The surface this nanobody covered on its target, a Tlde1 domain-containing protein, was made up of one face of a helix, the strands beside it and a little adjoining loop. It combined hydrophobic side chains with charged ones, chiefly aspartate and arginine.

Target sequence: MYLCHSFLKNMDFLYEQRSGNFYLADIEDGRALVACGYSGKGQSRNNPVHQDRQALGPLPCGVWRIHPAITHKRLGPIAIPLTQTKGETFGRSAFYIHGDNSRGDYSASSGCIILPRDVRTFVSRSGIGTLTVVPG

Starting nanobody: EVQLVESGGGLVQPGGSLRLSCAASGFTFRKYFMSWVRQAPGKGLEWVATIYPFDGGTDYVDSVKGRFTISRDNAKKSLYLQMNSLRAEDTAVYYCARGRRGSLSSEYRGQGTLVTVSS

Predicted structure:
């Protein structure tokens, strides 16, 4: 269903690098916390100051287009490709939202956003095409 | 403040049907995952079903698939559970809860409604 003046398209997802919080946001109604994820590796995980660090920093700040989910050979089911439409990628590439590993030890990300399967399923079905990433 | 009020429980024979309702207030209902959980006599809480925001989908515990249907009405801020082909093991207090399967807490759960399935 398509609404006049993108009524449903006035929503976007919002990710805060520092907190790992993932929100469903509406211009009119504020934001609802959906889940807490993570992005980046080691001491660079969730660290805005490190967002320029190749394969280590969190997914960079900016506005991102959300693409249809795929089953990725390495990243697993419901991997959601992201491309930046506003901001700086610092020469980094291959950005996704994808699932955690079975260890649950914060080791699944080299810069992608890690979220639970039910949240990724919702994102892929929502029709919301925009993710905003902020330092938090 | 968040409030959830369940209704529609009662006594029903095996094979019968009931429809549970939950009236929600105090939060932006349409943006949240909503769940039903239940507690059988002398047992812990069991997750039953979750409905995603908008038309994003539903999930069910295996034991109720094909028999139970979760639905929502965002305009009425209401959550529903249609329960068909009821069995004795479905006897429980049913709770409406705000949240996903893995994030439910007692702070966002109603008082419950009792469903008794007995001949």
């Amino acid at each position: 269903m398509y609404l006049c003046h993108s009524f449903l398209k006035n929503m976007d997802f919002l990710y805060e690098q520092r907190s790992g919080n993932f929100y469903l946001a509406d211009i009119e109604d504020g934001r609802a916390l959906v889940a807490c994820g993570y992005s980046g590796k080691g001491q660079s995980r969730n660290n805005p100051v490190h967002q320029d660090r190749q394969a280590l920093g969190p997914l960079p700040c900016g506005v991102w287009r959300i693409h249809p989910a795929i089953t990725h050979k390495r990243l697993g089911p419901i991997a959601i490709p992201l491309t930046q439409t506003k901001g700086e990628t610092f020469g980094r590439s291959a950005f996704y939202i994808h699932g955690d590993n079975s260890r649950g030890d914060y080791s699944a990300s080299s810069g992608c956003i890690i979220l639970p399967r039910d949240v990724r399923t919702f994102v892929s079905r929502s029709g919301i095409g925009t993710l905003t990433v902020v330092p938090g | 403040e968040v409030q959830l009020v369940e209704s529609g429980g009662g006594l029903v024979q095996p094979g019968g049907s009931l429809r549970l309702s939950c009236a929600a207030s105090g939060f932006t209902f349409r943006k949240y995952f909503m769940s039903w959980v239940r507690q059988a006599p002398g047992k812990g809480l069991e997750w039953v079903a979750t409905i995603y925001p908008f038309d994003g989908g539903t999930d069910y515990v295996d034991s109720v698939k094909g028999r139970f249907t979760i639905s929502r009405d965002n305009a009425k801020k209401s959550l529903y559970l249609q329960m068909n082909s009821l069995r004795a093991e479905d006897t429980a207090v049913y709770y409406c809860a705000r949240g996903r399967r893995g994030s439910l807490s007692s702070e966002y759960r109603g008082q419950g409604t009792l469903v008794t399935v007995s001949s």

All structures here were predicted, and the outcomes were computed from their interfaces rather than measured. Each trial made one or more substitutions in the best design so far, called the reference, and was compared with it. Substitutions always refer to the nanobody.

### Trial 1: positions 53, 54 and 57

Combining P53->N, F54->L and G57->N in CDR2 made predicted affinity fall sharply. In the starting design, P53 had rested on target F122, F54 had lain against target M11, L24 and F122, and G57 had only grazed target R125. The variant could not be placed reliably, leaving no new contacts to inspect. Proline and glycine both influence backbone shape, so the loop may have been disturbed, but no single substitution could be blamed.

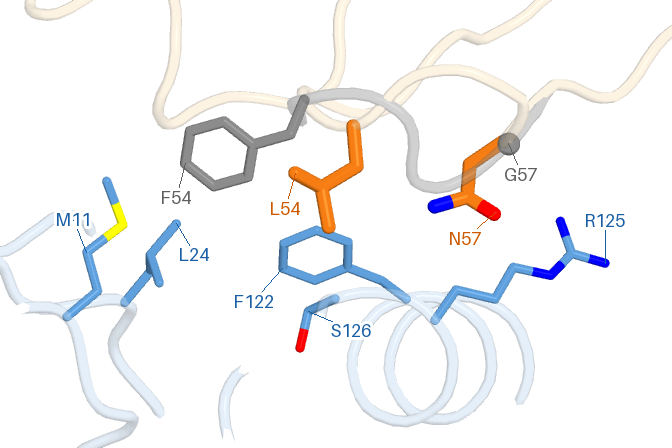
F54->L and G57->N, with the variant laid onto the earlier design's pose, old side chains in gray, new ones in orange, and target M11, L24, F122, R125 and S126 in blue. Dashes in these pictures mark polar contacts in a single prediction; only those that persist from model to model count as bonds in the text.

### Trial 2: position 52

With Y52->L in CDR2, predicted affinity was far lower. The tyrosine had lain along the target helix, touching D118, T121 and F122, whereas the leucine variant had no dependable binding pose. Leucine is hydrophobic too, but it probably could not replace the reach and broad, flat face of the ring.

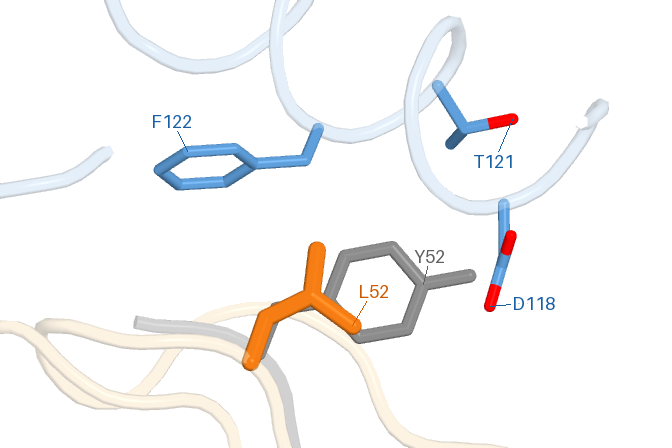
Y52->L beside target D118, T121 and F122.

### Trial 3: position 54

F54->L on its own gave a large predicted gain and became the reference. Leucine touched target M11, L24 and F122, just as phenylalanine had, and nanobody F33 picked up a contact with target V119. The smaller side chain may have fitted this hydrophobic patch more comfortably and let CDR1 settle closer. In hindsight, the loss in trial 1 depended on one or both of the asparagines.

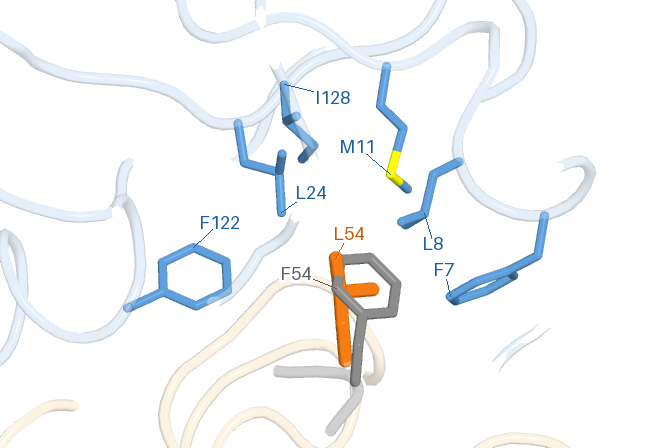
F54->L among target F7, L8, M11, L24, F122 and I128.

### Trial 4: positions 31, 56 and 102

Predicted affinity rose with K31->L, G56->L and G102->F, one in each CDR, and all three were carried forward. K31 had touched target L24 and A32, formed a salt bridge with target D26 and hydrogen-bonded to the backbone of target G30. Leucine gave up those polar bonds and packed against target L24, D26 and R31.

G56 had only brushed target R125, while L56 lay across target F122, R125 and S126 and made a backbone hydrogen bond to that arginine. Position 102 had no persistent contact before or after. Elsewhere, nanobody T28 gained a hydrogen bond to the backbone of target D29, and nanobody F33 lost touch with target D118 and V119. Covering more of the helix was a plausible source of the gain, although this trial did not separate the substitutions.

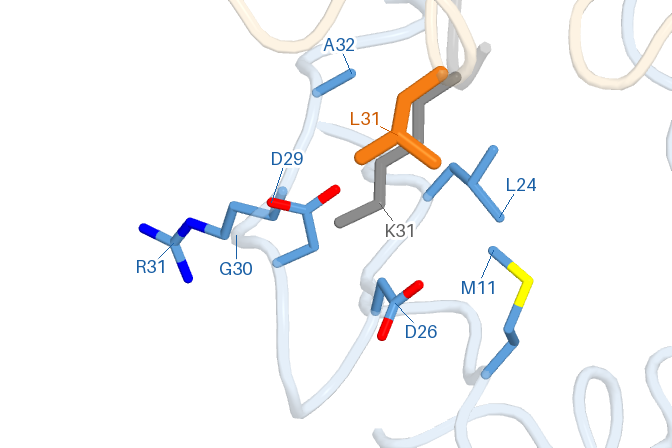
K31->L near target M11, L24, D26, D29, G30, R31 and A32.

### Trial 5: position 104

L104->F in CDR3 left predicted affinity essentially unchanged, and the reference stayed. Neither side chain made lasting contact with the target, so the added ring presumably had nothing to pack against.

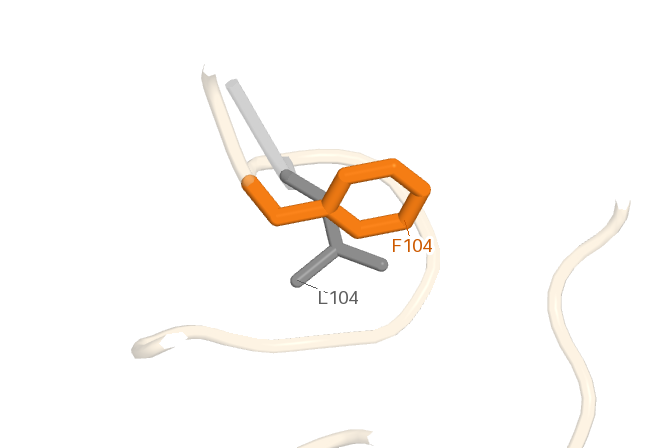
L104->F, with no target residue near enough to be drawn.

### Trial 6: position 55

The CDR2 substitution D55->T was expected to hurt considerably. Neither residue contacted the target consistently, yet nanobody L31 lost its packing with target R31, and nanobody L54 came away from target F122. The effect therefore looked indirect. Aspartate often stabilizes tight turns, and the beta-branched threonine may have changed how the loop presented its neighbors.

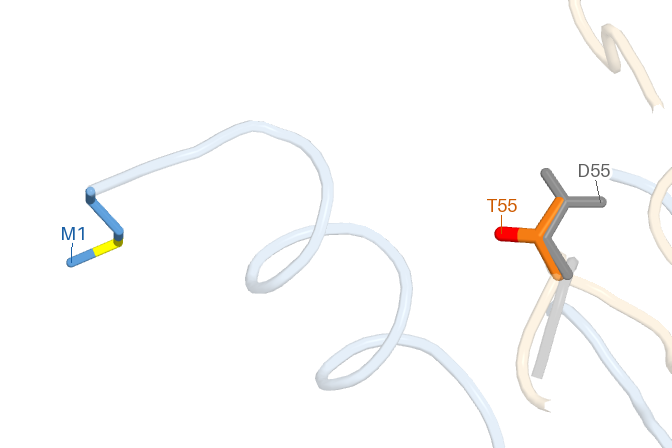
D55->T, drawn with target M1.

### Trial 7: position 100

R100->G in CDR3 raised predicted affinity, and this variant took over as the reference. Arginine had packed against target P116, D118 and V119 and formed a salt bridge with the aspartate, which glycine scarcely reached. However, nanobody F33 regained target D118 and V119, and nanobody R101 made a backbone hydrogen bond to target D118. The long side chain may have been keeping other residues off the helix, and an exposed salt bridge often yields little once the cost of shedding water is paid.

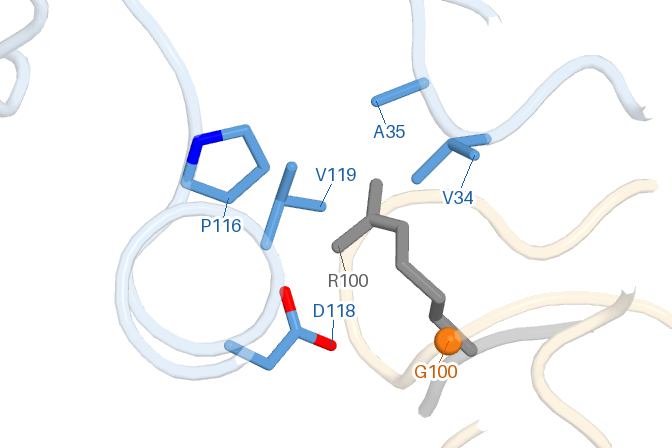
R100->G near target V34, A35, P116, D118 and V119.

### Trial 8: position 53

A large predicted loss followed P53->I. Proline had sat against target F122, and with isoleucine no reliable complex emerged. Since another hydrophobic residue did not suffice, proline's compact shape or its restraint on the CDR2 backbone probably mattered. That would also fit trial 1, where it was replaced alongside other residues.

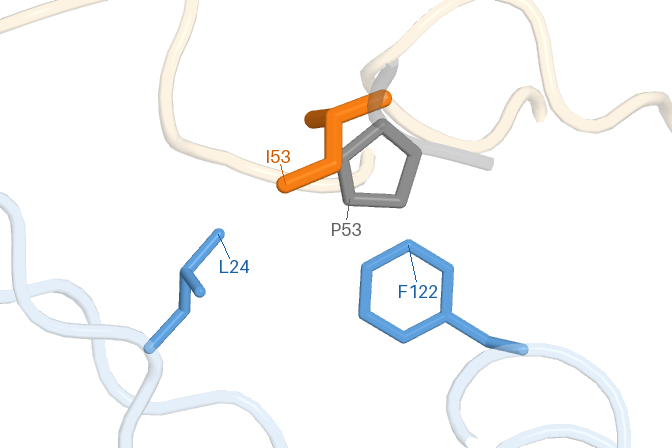
P53->I beside target L24 and F122.

### Trial 9: position 52

Y52->R sent predicted affinity steeply down. Arginine might in principle have paired with target D118, but the tyrosine's packing on target D118, T121 and F122 gave way to an uncertain placement of the nanobody. A flexible, charged chain was apparently no substitute for the ring.

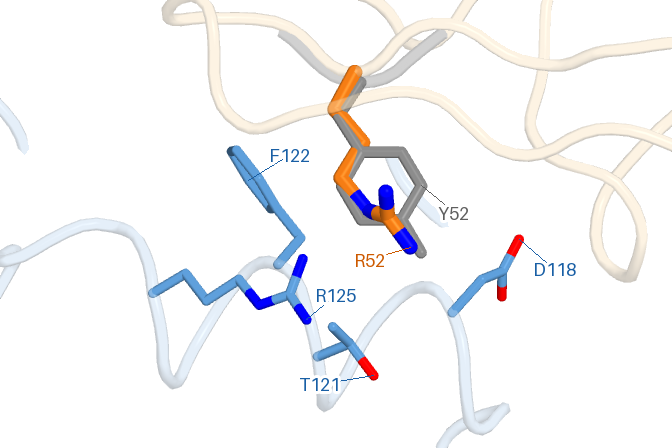
Y52->R near target D118, T121, F122 and R125.

### Trial 10: position 52

Predicted affinity was much lower with Y52->S. Serine still touched target F122 but lost target D118 and T121. New contacts, from nanobody L31 to target A32 and from nanobody P53 to target L24, did not compensate. Aliphatic, charged and small polar replacements had now all fared poorly, suggesting that this stretch of helix suited the size and shape of tyrosine.

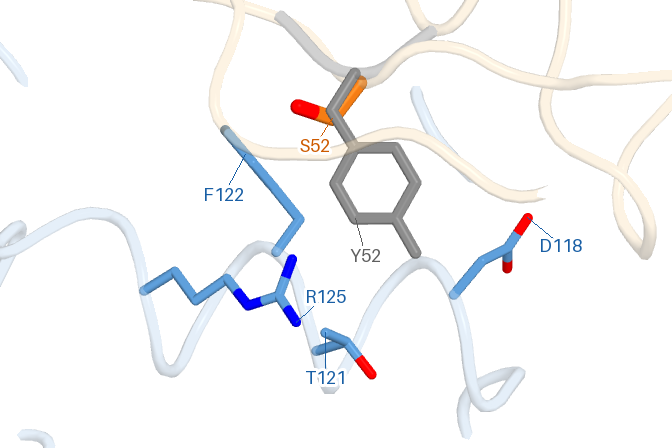
Y52->S with target D118, T121, F122 and R125.

### Trial 11: positions 30, 54 and 103

Together, R30->H, L54->W and S103->L produced a large predicted loss. In the reference, R30 formed salt bridges with target D26 and D29, L54 lay against target M11 and F122, and S103 touched target A35 while hydrogen-bonding to the backbone of target V34. The variant's pose was too uncertain to interpret. Crowding by tryptophan would agree with the earlier preference for leucine over phenylalanine, but losing the arginine's charge or the serine's hydroxyl could also have been responsible.

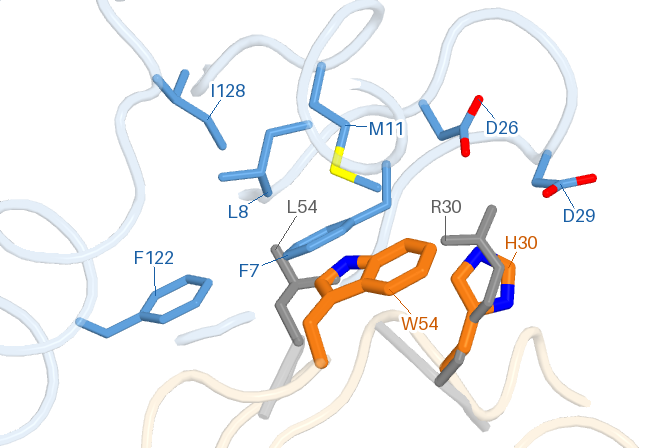
L54->W and R30->H among target F7, L8, M11, D26, D29, F122 and I128.

### Trial 12: positions 30, 57 and 102

R30->Y, G57->W and F102->H were jointly expected to hurt a great deal. Y30 made hydrogen bonds to target D26 and D29 in place of the salt bridges and also touched target F7. W57 leaned on target R125, which glycine had hardly reached, while nanobody L56 lost both its packing and its backbone hydrogen bond there. H102 kept the contact that F102 had by then formed with target P116, adding packing and a backbone hydrogen bond with target D118.

Weaker charge pairing and displacement of L56 were both possible causes. Either way, the new contacts did not make up for what was lost.

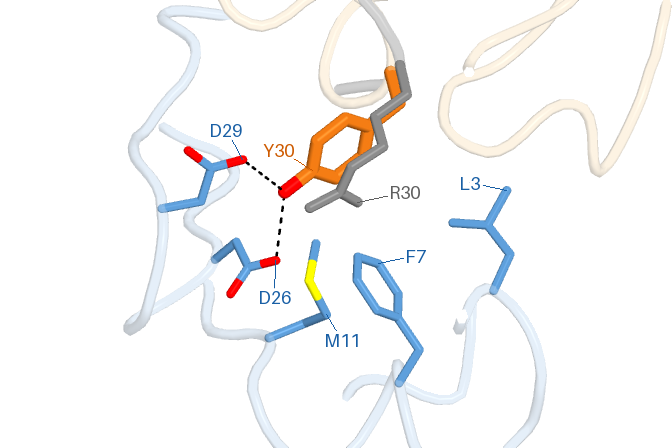
R30->Y near target L3, F7, M11, D26 and D29.

### Trial 13: position 56

Predicted affinity fell with L56->N. Asparagine kept the contacts with target F122 and R125, including the backbone hydrogen bond, but no longer reached target S126. Nanobody P53 and L54 gained contact with target L24, and nanobody F102 formed a backbone hydrogen bond to target D118, without offsetting the loss. This suggested that leucine's side chain contributed in its own right, probably by covering the target's aromatic ring and the nonpolar stem of its arginine.

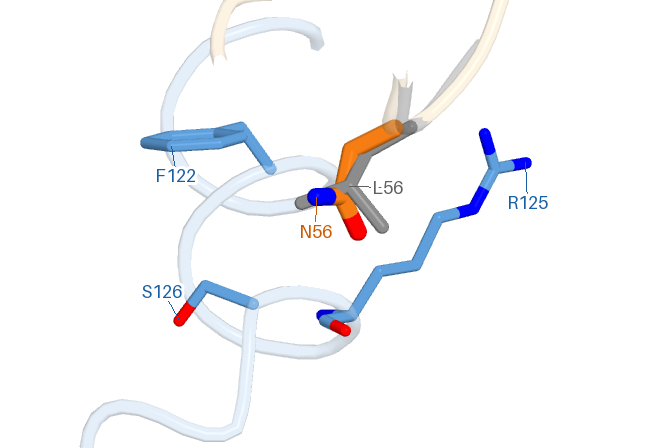
L56->N beside target F122, R125 and S126.

### Trial 14: position 33

F33->Y in CDR1 lowered predicted affinity drastically. Phenylalanine had nestled among target V34, D118, V119 and F122, where strand met helix, and the tyrosine variant yielded no trustworthy pose. The only chemical difference was a hydroxyl, which may have lacked room or a hydrogen-bond partner in this mostly nonpolar spot.

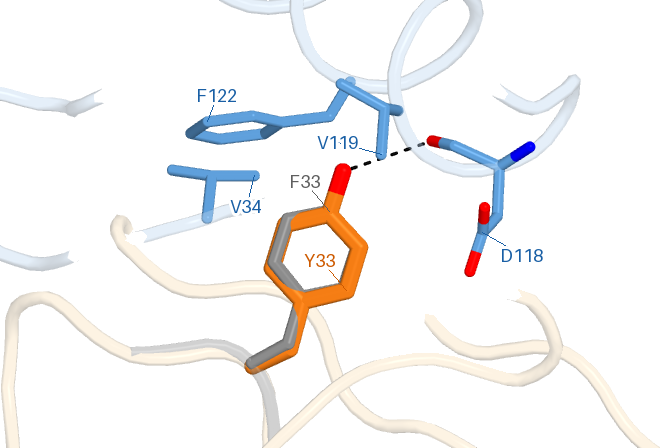
F33->Y among target V34, D118, V119 and F122.

### Trial 15: positions 31, 56 and 102

With L31->K, L56->I and F102->G, predicted affinity dropped far below that of the reference. The restored lysine kept target L24, exchanged target D26 and R31 for D29 and A32, and hydrogen-bonded to the backbone of target G30, without recovering its earlier salt bridge. I56 still touched target F122, R125 and S126 but lacked the backbone hydrogen bond. G102 traded packing on target P116 for a backbone hydrogen bond to target D118. Isoleucine's branching may have shifted the CDR2 backbone, though its effect could not be separated from the two reversions.

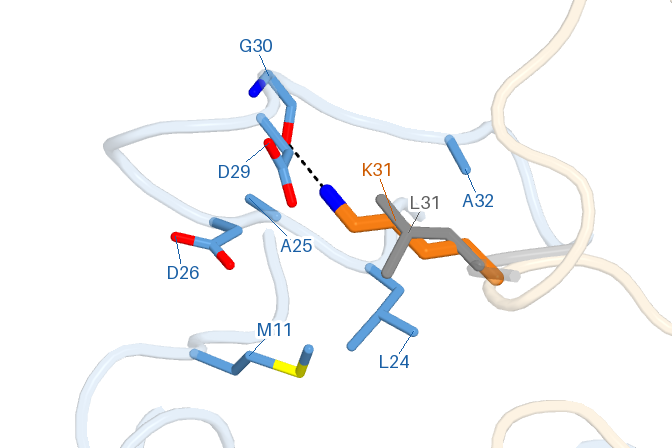
L31->K near target M11, L24, A25, D26, D29, G30 and A32.

### The best design and what the target favored

The best design was the reference set in trial 7, carrying K31->L, F54->L, G56->L, R100->G and G102->F. Its interface was modelled with confidence, and its predicted affinity was far higher than that of the starting nanobody.

Final sequence: EVQLVESGGGLVQPGGSLRLSCAASGFTFRLYFMSWVRQAPGKGLEWVATIYPLDLGTDYVDSVKGRFTISRDNAKKSLYLQMNSLRAEDTAVYYCARGGRFSLSSEYRGQGTLVTVSS

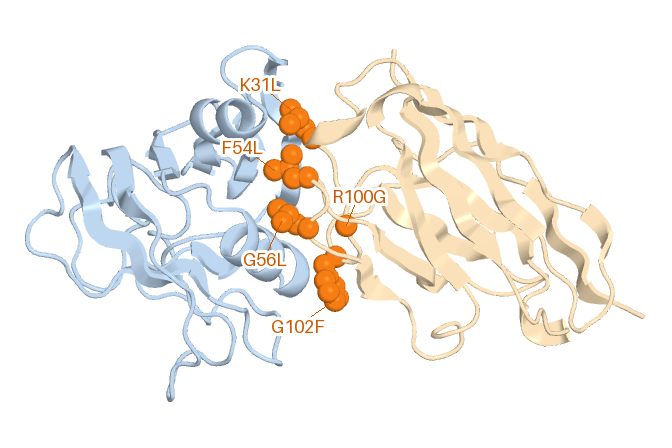
The whole final complex, with the target in pale blue, the nanobody in pale orange and the side chains that differ from the start as orange spheres.

The predictions favored a closely fitted hydrophobic cluster around target F122. On the nanobody, that meant phenylalanine at 33, tyrosine at 52, proline at 53 and leucines at 54 and 56, with aspartate at 55 apparently supporting the loop. Beside this cluster, the favored design paired a positive R30 with target D26 and D29 and laid L31 against the target's strands, although neither position was tested alone. In CDR3, glycine was preferred to arginine at 100, with nanobody residues 101 to 103 reaching target D118, P116, V34 and A35. Leucine and phenylalanine served about equally at 104.

The predictions argued against removing the ring at 52, adding a hydroxyl at 33, replacing P53 or D55, using a bulky aromatic at 54, or putting the polar asparagine at 56. Overall, they favored side chains that fitted their own spot while leaving their neighbors in contact with the target.